# Nanobody changes against a Flavobacteriaceae RelE/ParE family toxin

Target, a type II toxin-antitoxin system toxin: MEINFTTSANISFEDEIEFILRKWNLDEVEKFMNLVDDFVNNLSKNPYLGKKSNKRAIRVFVISKQTTVIYKVFDDINRIDVLYFWNNKRNPKDLKKYII

Starting nanobody (VHH): QVQLVESGGGLVQAGGSLRLSCAVSGRTSSVQAVGWFRQAPGKEREFVATIRWLTGKALYADSVKGRFTISRDTAKNMVFLQMNSLKIEDTALYYCAVRVRLTSVGYSSPSGYEYWGQGTQVTVSS

The predicted pose of the binder on its target:
């Protein structure tokens, strides 16, 4: 299944890297990047890896303590859109627009 | 937009060494990785090595492991490929390339790299 990364996913990914670098170090950034690589590889094999949300076709997958990935599955065109890399320490009210 | 200029190619005897350089300019703030690829006449473009810009972690093609070393200087926006124990099979046009966005393709795929240099020729003779 084809995986696409939206502009918001790219921006939030960079924001997560900057957060990790400020809070910890480059070794932790490398670990995070490896977790994302593993997620992408696993998602290509199993589009339903993440849990269902209240919003149709939207799924969430916790890749680490700090980060949850939000993605959408388009079964009819065999495509997955990764929508956002959510920082788990943010106000959960801000998450509503992605999953409700 | 990112611009890339390779240098350091040339003619070298088998068993010799050569160091390639790649100057990266333009919008460098979004660079995620810089890779080296090579293309021999009549063959597909082949992965050689890549380096994650921020962390400095490197990945190598099996055919060059132990012989080639990729490095970067983030202050000078330079990437280097030190090539040792060169073989006739290493003869190719060598390109540097820049990856600036997340993609589903791995770091060894040319399709994951959005900006490319013109290439520098490496010729290994017996």

The site combined a helical face of the target with its strand residues Ile3, Phe5 and Phe85. Binder CDR2 lay near the target's acidic Glu30 and Asp37, while CDR3 reached its Phe5, Phe13 and Phe85. Numbering is sequential along each chain, not an antibody scheme. All structures and outcomes were computed, not observed.

## Leu102Tyr

This mutant was a large predicted regression from the starting design. Binder Leu102, in CDR3, had nestled against target Phe5, Phe13 and Phe85, with a backbone hydrogen bond to Asn10. Tyrosine gave no reliable placement, perhaps because its larger, hydroxyl-bearing ring fitted this hydrophobic patch poorly.

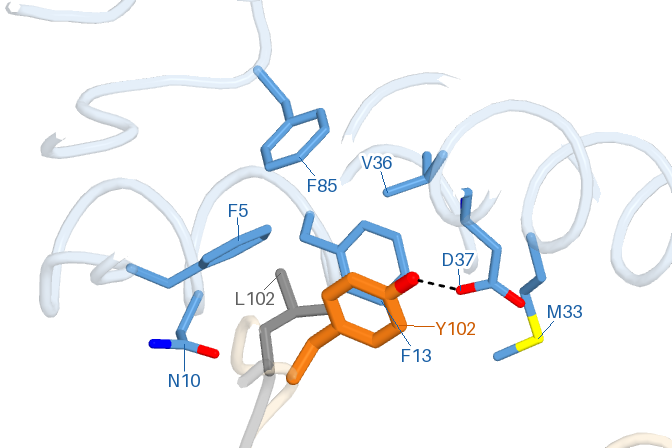
Leu102Tyr, with the old side chain gray, the new one orange, and target residues including Phe5, Phe13 and Phe85 blue. Dashes in these pictures mark polar contacts in a single prediction; the discussion ignores those that don't recur across predictions.

## Arg101Ile + Leu102Phe

With these changes in place, predicted binding fell sharply, and the binder's position became uncertain. Binder Arg101 had only grazed target Phe5, Thr7 and Asn10. Phenylalanine kept position 102 hydrophobic but may have been too bulky, though neither change was isolated.

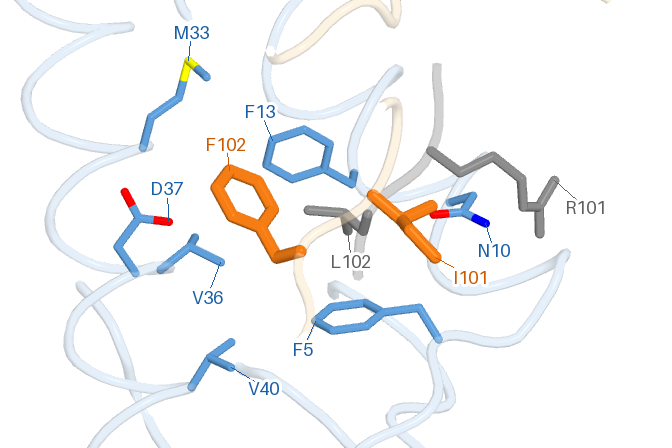
Arg101Ile + Leu102Phe near target Phe5, Asn10 and Phe13.

## Thr55Leu + Arg101Ile

Relative to the incumbent, modelled binding deteriorated greatly. Binder Thr55, in CDR2, had rested on target Val29 and Glu30, hydrogen-bonding to the latter. No dependable complex emerged; losing the threonine hydroxyl may have contributed, as may the isoleucine.

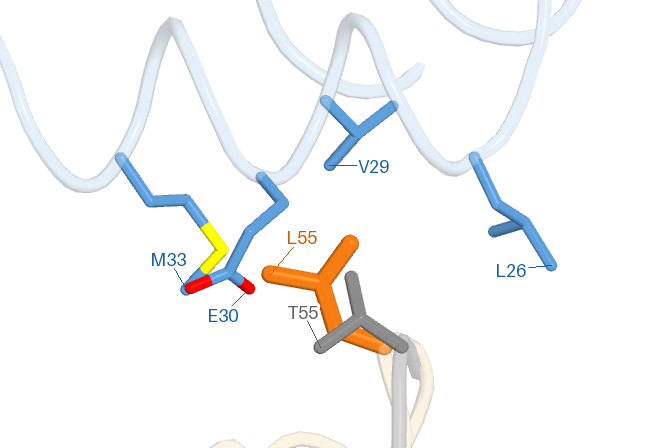
Thr55Leu, overlaid on the earlier pose, near target Val29 and Glu30.

## Leu54Arg + Tyr107Ile

This pair left a far weaker predicted binder, with no clear docking. Binder Leu54 had packed against target Leu21 and Leu26, while binder Tyr107 had brushed target Met33 and Asp37. A charged arginine plausibly suited the leucine patch poorly.

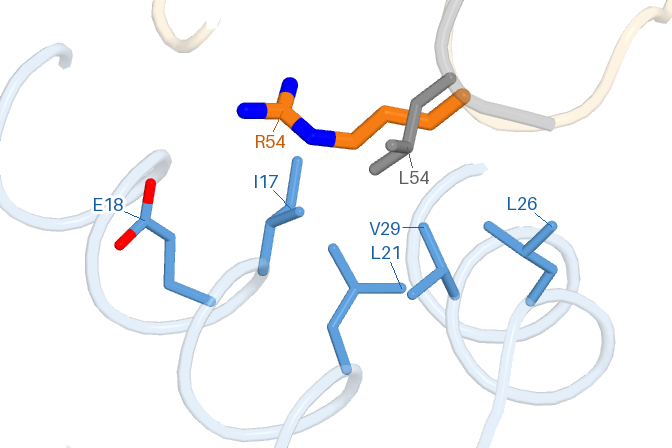
Leu54Arg near target Leu21 and Leu26.

## Arg52Glu + Lys57Arg + Leu102Ile

The prediction was a large regression, without a trustworthy pose. Binder Arg52 had formed salt bridges with target Glu30 and Asp37, hydrogen-bonded to Asn34 and packed against Met33. Binder Lys57 had also leaned on target Glu30. Glutamate probably repelled these acids, obscuring any effect of the conservative changes.

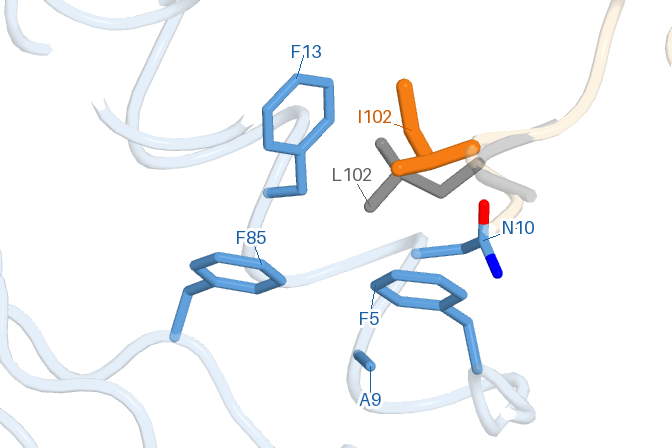
Leu102Ile, overlaid on the earlier pose, near target Phe5, Phe13 and Phe85.

## Arg101Gly + Leu102Arg

With this pair, computed binding dropped steeply and no firm placement remained. The changes shifted the binder's arginine from a peripheral position to one facing the target's phenylalanines, where burying a charge was probably costly.

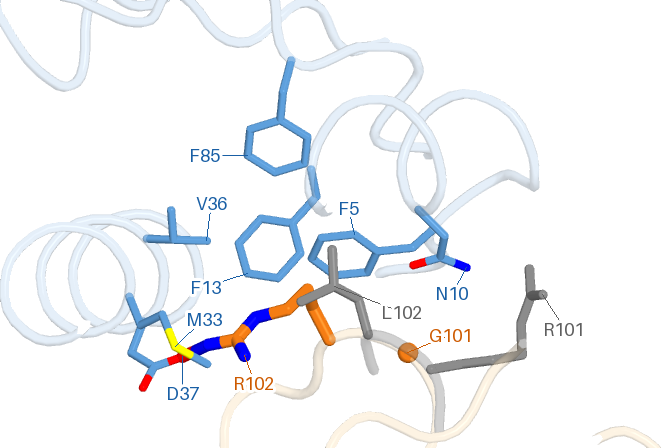
Arg101Gly + Leu102Arg near target Phe5, Asn10 and Phe13.

## Gln32Ile + Arg101Gly

Predicted binding improved, and this mutant became the incumbent. Binder Ile32, in CDR1, kept glutamine's light contact with target Phe13 and also reached Met33, both suitable neighbours for a nonpolar side chain. Binder Gly101 grazed only target Asn10, and binder Leu54 lost its packing against target Leu21. Either change could have supplied the gain.

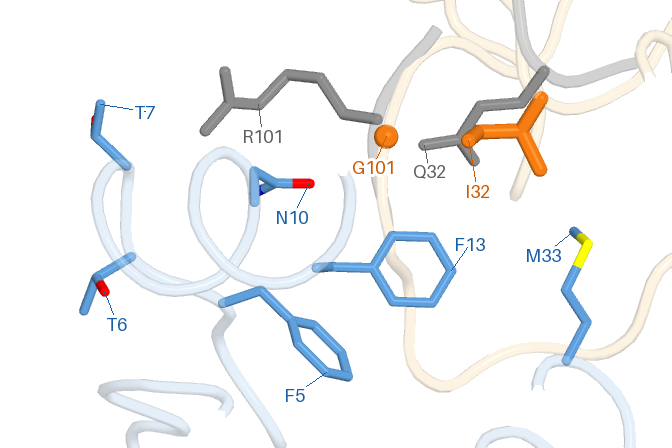
Gln32Ile + Arg101Gly near target Asn10, Phe13 and Met33.

## Arg52Gly + Gly101Arg + Leu102Arg

These changes left a much weaker predicted binder that could not be placed reliably. Glycine removed the side chain bridging target Glu30 and Asp37, and arginine again replaced the leucine facing the aromatic patch. Restoring binder Arg101 did not compensate.

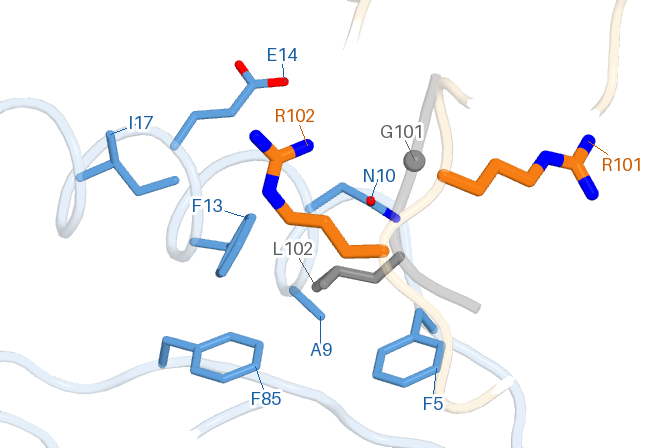
Gly101Arg + Leu102Arg, overlaid on the earlier pose, near target Asn10 and Phe13.

## Ser30Arg + Leu102Phe + Thr103Leu

This mutant was a large computed regression, with uncertain geometry. Binder Ser30 had skimmed target Glu14, and binder Thr103 target Phe5 and Val40. Enlarging adjacent CDR3 residues may have crowded the aromatic patch, whatever attraction arginine offered to the glutamate.

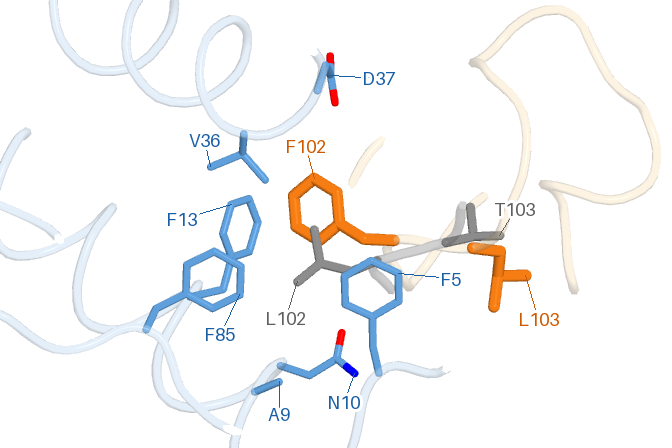
Leu102Phe + Thr103Leu, overlaid on the earlier pose, near target Phe5 and Phe13.

## Arg52Gly + Thr103Ser + Ser104Lys

With these in place, predicted binding fell heavily and docking was unresolved. Binder Ser104 had sat against target Ile3, an unpromising partner for charged lysine. Losing the binder's Arg52 salt bridges was another likely cost, and the serine's effect at 103 could not be separated.

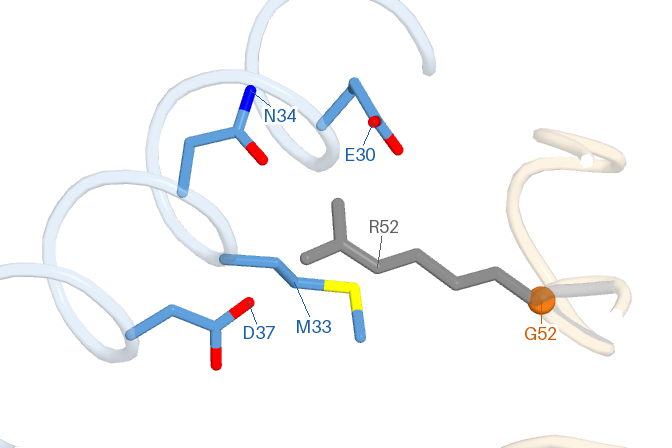
Arg52Gly, overlaid on the earlier pose, near target Glu30 and Asp37.

## Arg52Tyr + Thr55Asn + Thr103Phe

Against the incumbent, modelled binding deteriorated severely, leaving no credible arrangement. Tyrosine lacked the charge that had paired with target Glu30 and Asp37, asparagine may have disturbed the hydrogen bond to Glu30, and phenylalanine added bulk near target Phe5.

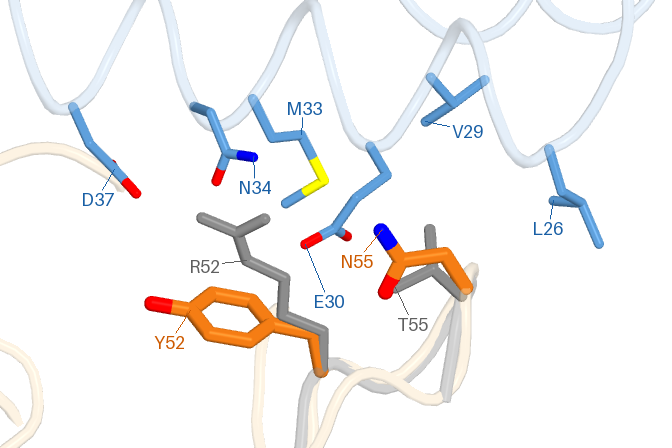
Arg52Tyr + Thr55Asn, overlaid on the earlier pose, near target Glu30 and Asp37.

## Leu102Gln

This single change left a far weaker predicted binder, with no settled pose. Glutamine is close to leucine in size, suggesting that its polar amide was the problem against target Phe5, Phe13 and Phe85.

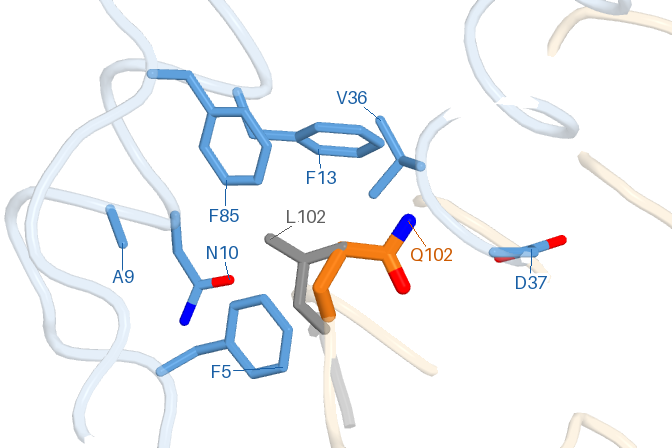
Leu102Gln near target Phe5, Phe13 and Phe85.

## Arg52Thr + Gly101Gln + Leu102Met

The result was a large predicted regression, with no dependable interface. Methionine preserved hydrophobicity at binder position 102 but not leucine's branching. Threonine, short and neutral, could not bridge to the target's acids, so methionine's share of the loss was unclear.

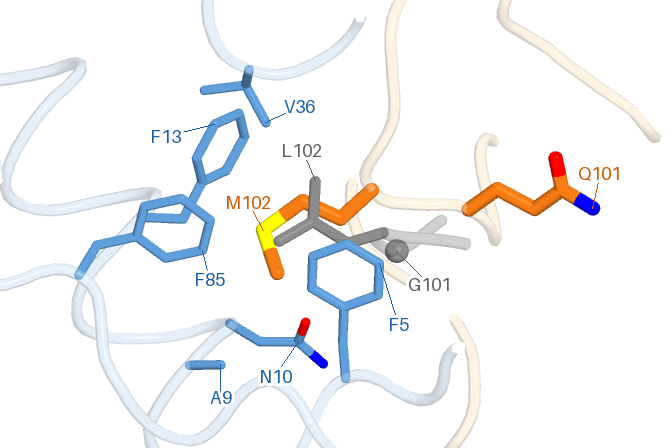
Gly101Gln + Leu102Met near target Phe5, Asn10 and Phe13.

## Val105Glu

With Val105Glu in place, predicted binding rose, and the change was carried forward. Neither valine nor glutamate at this CDR3 position touched the target consistently, so the contacts did not explain the gain.

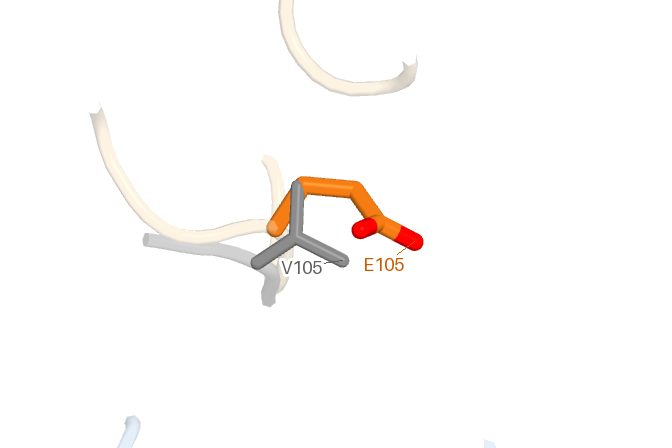
Val105Glu, with no target residue close enough to be drawn.

## Arg52Ile + Leu102Asn

Relative to the incumbent, computed binding worsened greatly, and placement was unreliable. The binder now offered a nonpolar residue to target Glu30 and Asp37 and a polar one to the phenylalanines, probably mismatching both patches.

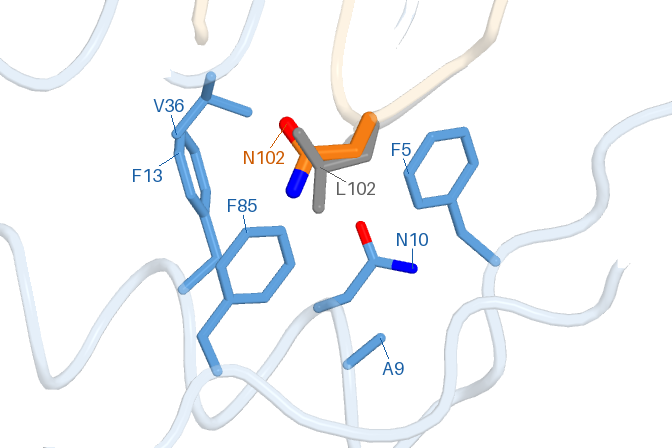
Leu102Asn, overlaid on the earlier pose, near target Phe5, Phe13 and Phe85.

## Leu54Met + Leu102His + Tyr107Arg

These changes left a much weaker predicted binder without a convincing pose. Binder Leu54 had packed against target Leu26, and binder Tyr107 had lightly met target Met33 and Asp37. Histidine's polar ring at the aromatic patch was a plausible, unproven cause.

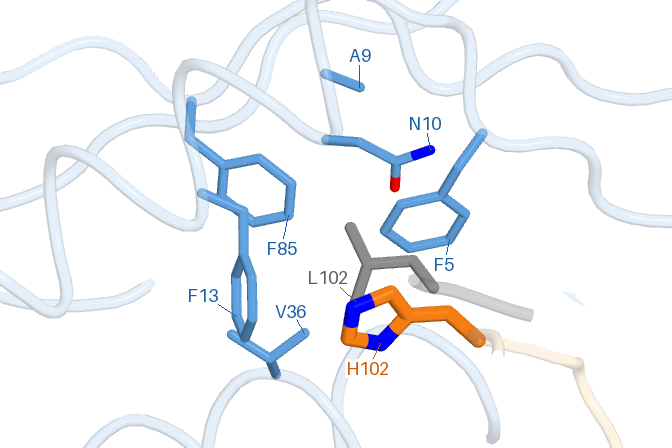
Leu102His near target Phe5, Phe13 and Phe85.

## Gly101Lys + Thr103Ser + Glu114Asp

This mutant was a predicted improvement and became the incumbent. Like their predecessors, binder Lys101 grazed target Asn10, binder Ser103 brushed target Phe5 and Val40, and binder Asp114 made no lasting contact. These unchanged contacts neither explained the gain nor singled out a change.

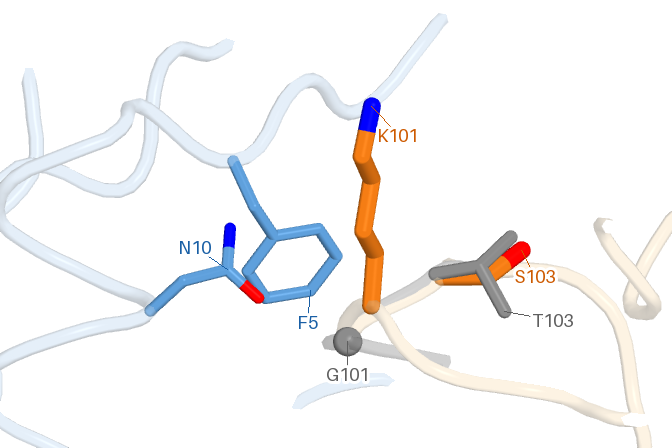
Gly101Lys + Thr103Ser near target Phe5 and Asn10.

## Ile32Arg + Ser103Leu + Ser104Phe

With these changes, predicted binding fell sharply and no assured complex remained. Arginine brought charge near target Phe13 and Met33, while larger residues replaced the serines beside target Ile3, Phe5 and Val40. Charge mismatch or crowding could have been responsible.

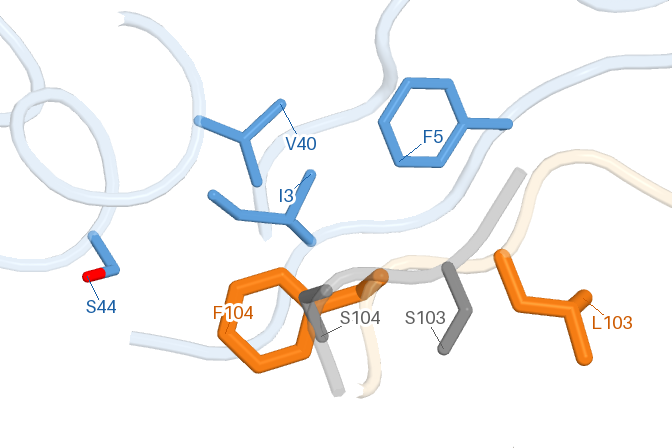
Ser103Leu + Ser104Phe near target Ile3, Phe5 and Val40.

## Gln32Ile + Arg101Lys + Thr103Ser + Val105Glu + Glu114Asp

The best design carried these changes from the start: QVQLVESGGGLVQAGGSLRLSCAVSGRTSSVIAVGWFRQAPGKEREFVATIRWLTGKALYADSVKGRFTISRDTAKNMVFLQMNSLKIEDTALYYCAVRVKLSSEGYSSPSGYDYWGQGTQVTVSS

Its predicted binding was far better than the starting design's, and its interface was modelled with confidence. The main original contacts were present, including binder Leu54 against target Leu21. In addition, binder Lys57 formed a salt bridge with target Glu30, and binder Leu102 packed against target Asn10.

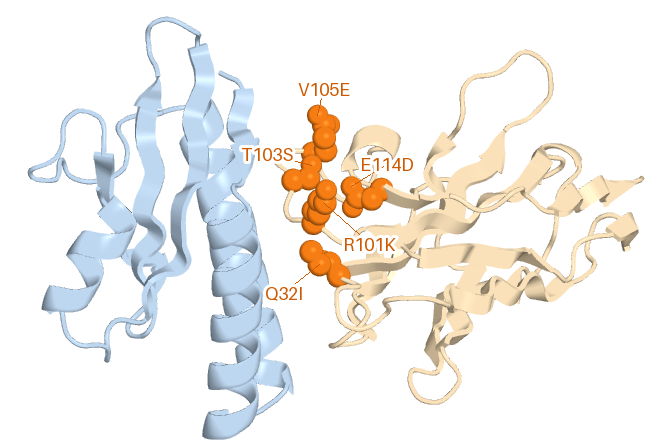
The final complex, with the target pale blue, the binder pale orange and side chains differing from the start as orange spheres.

## What the predictions favored

The predictions favored leucine at binder position 102, against target Phe5, Phe13 and Phe85. Tyrosine and glutamine each caused a large predicted loss alone, and every combination replacing this leucine also fared badly. They likewise favored binder Arg52, long and positive, facing target Glu30 and Asp37, although it was only ever replaced alongside other changes.

Supporting binder residues were hydrophobic Leu54, hydrogen-bonding Thr55, positive Lys57 and small Ser104. Predicted gains came from positions with light contact or none. The predictions argued against polar or aromatic residues at 102 and, less directly, against losing the positive charge at 52 or adding bulk at 103 and 104.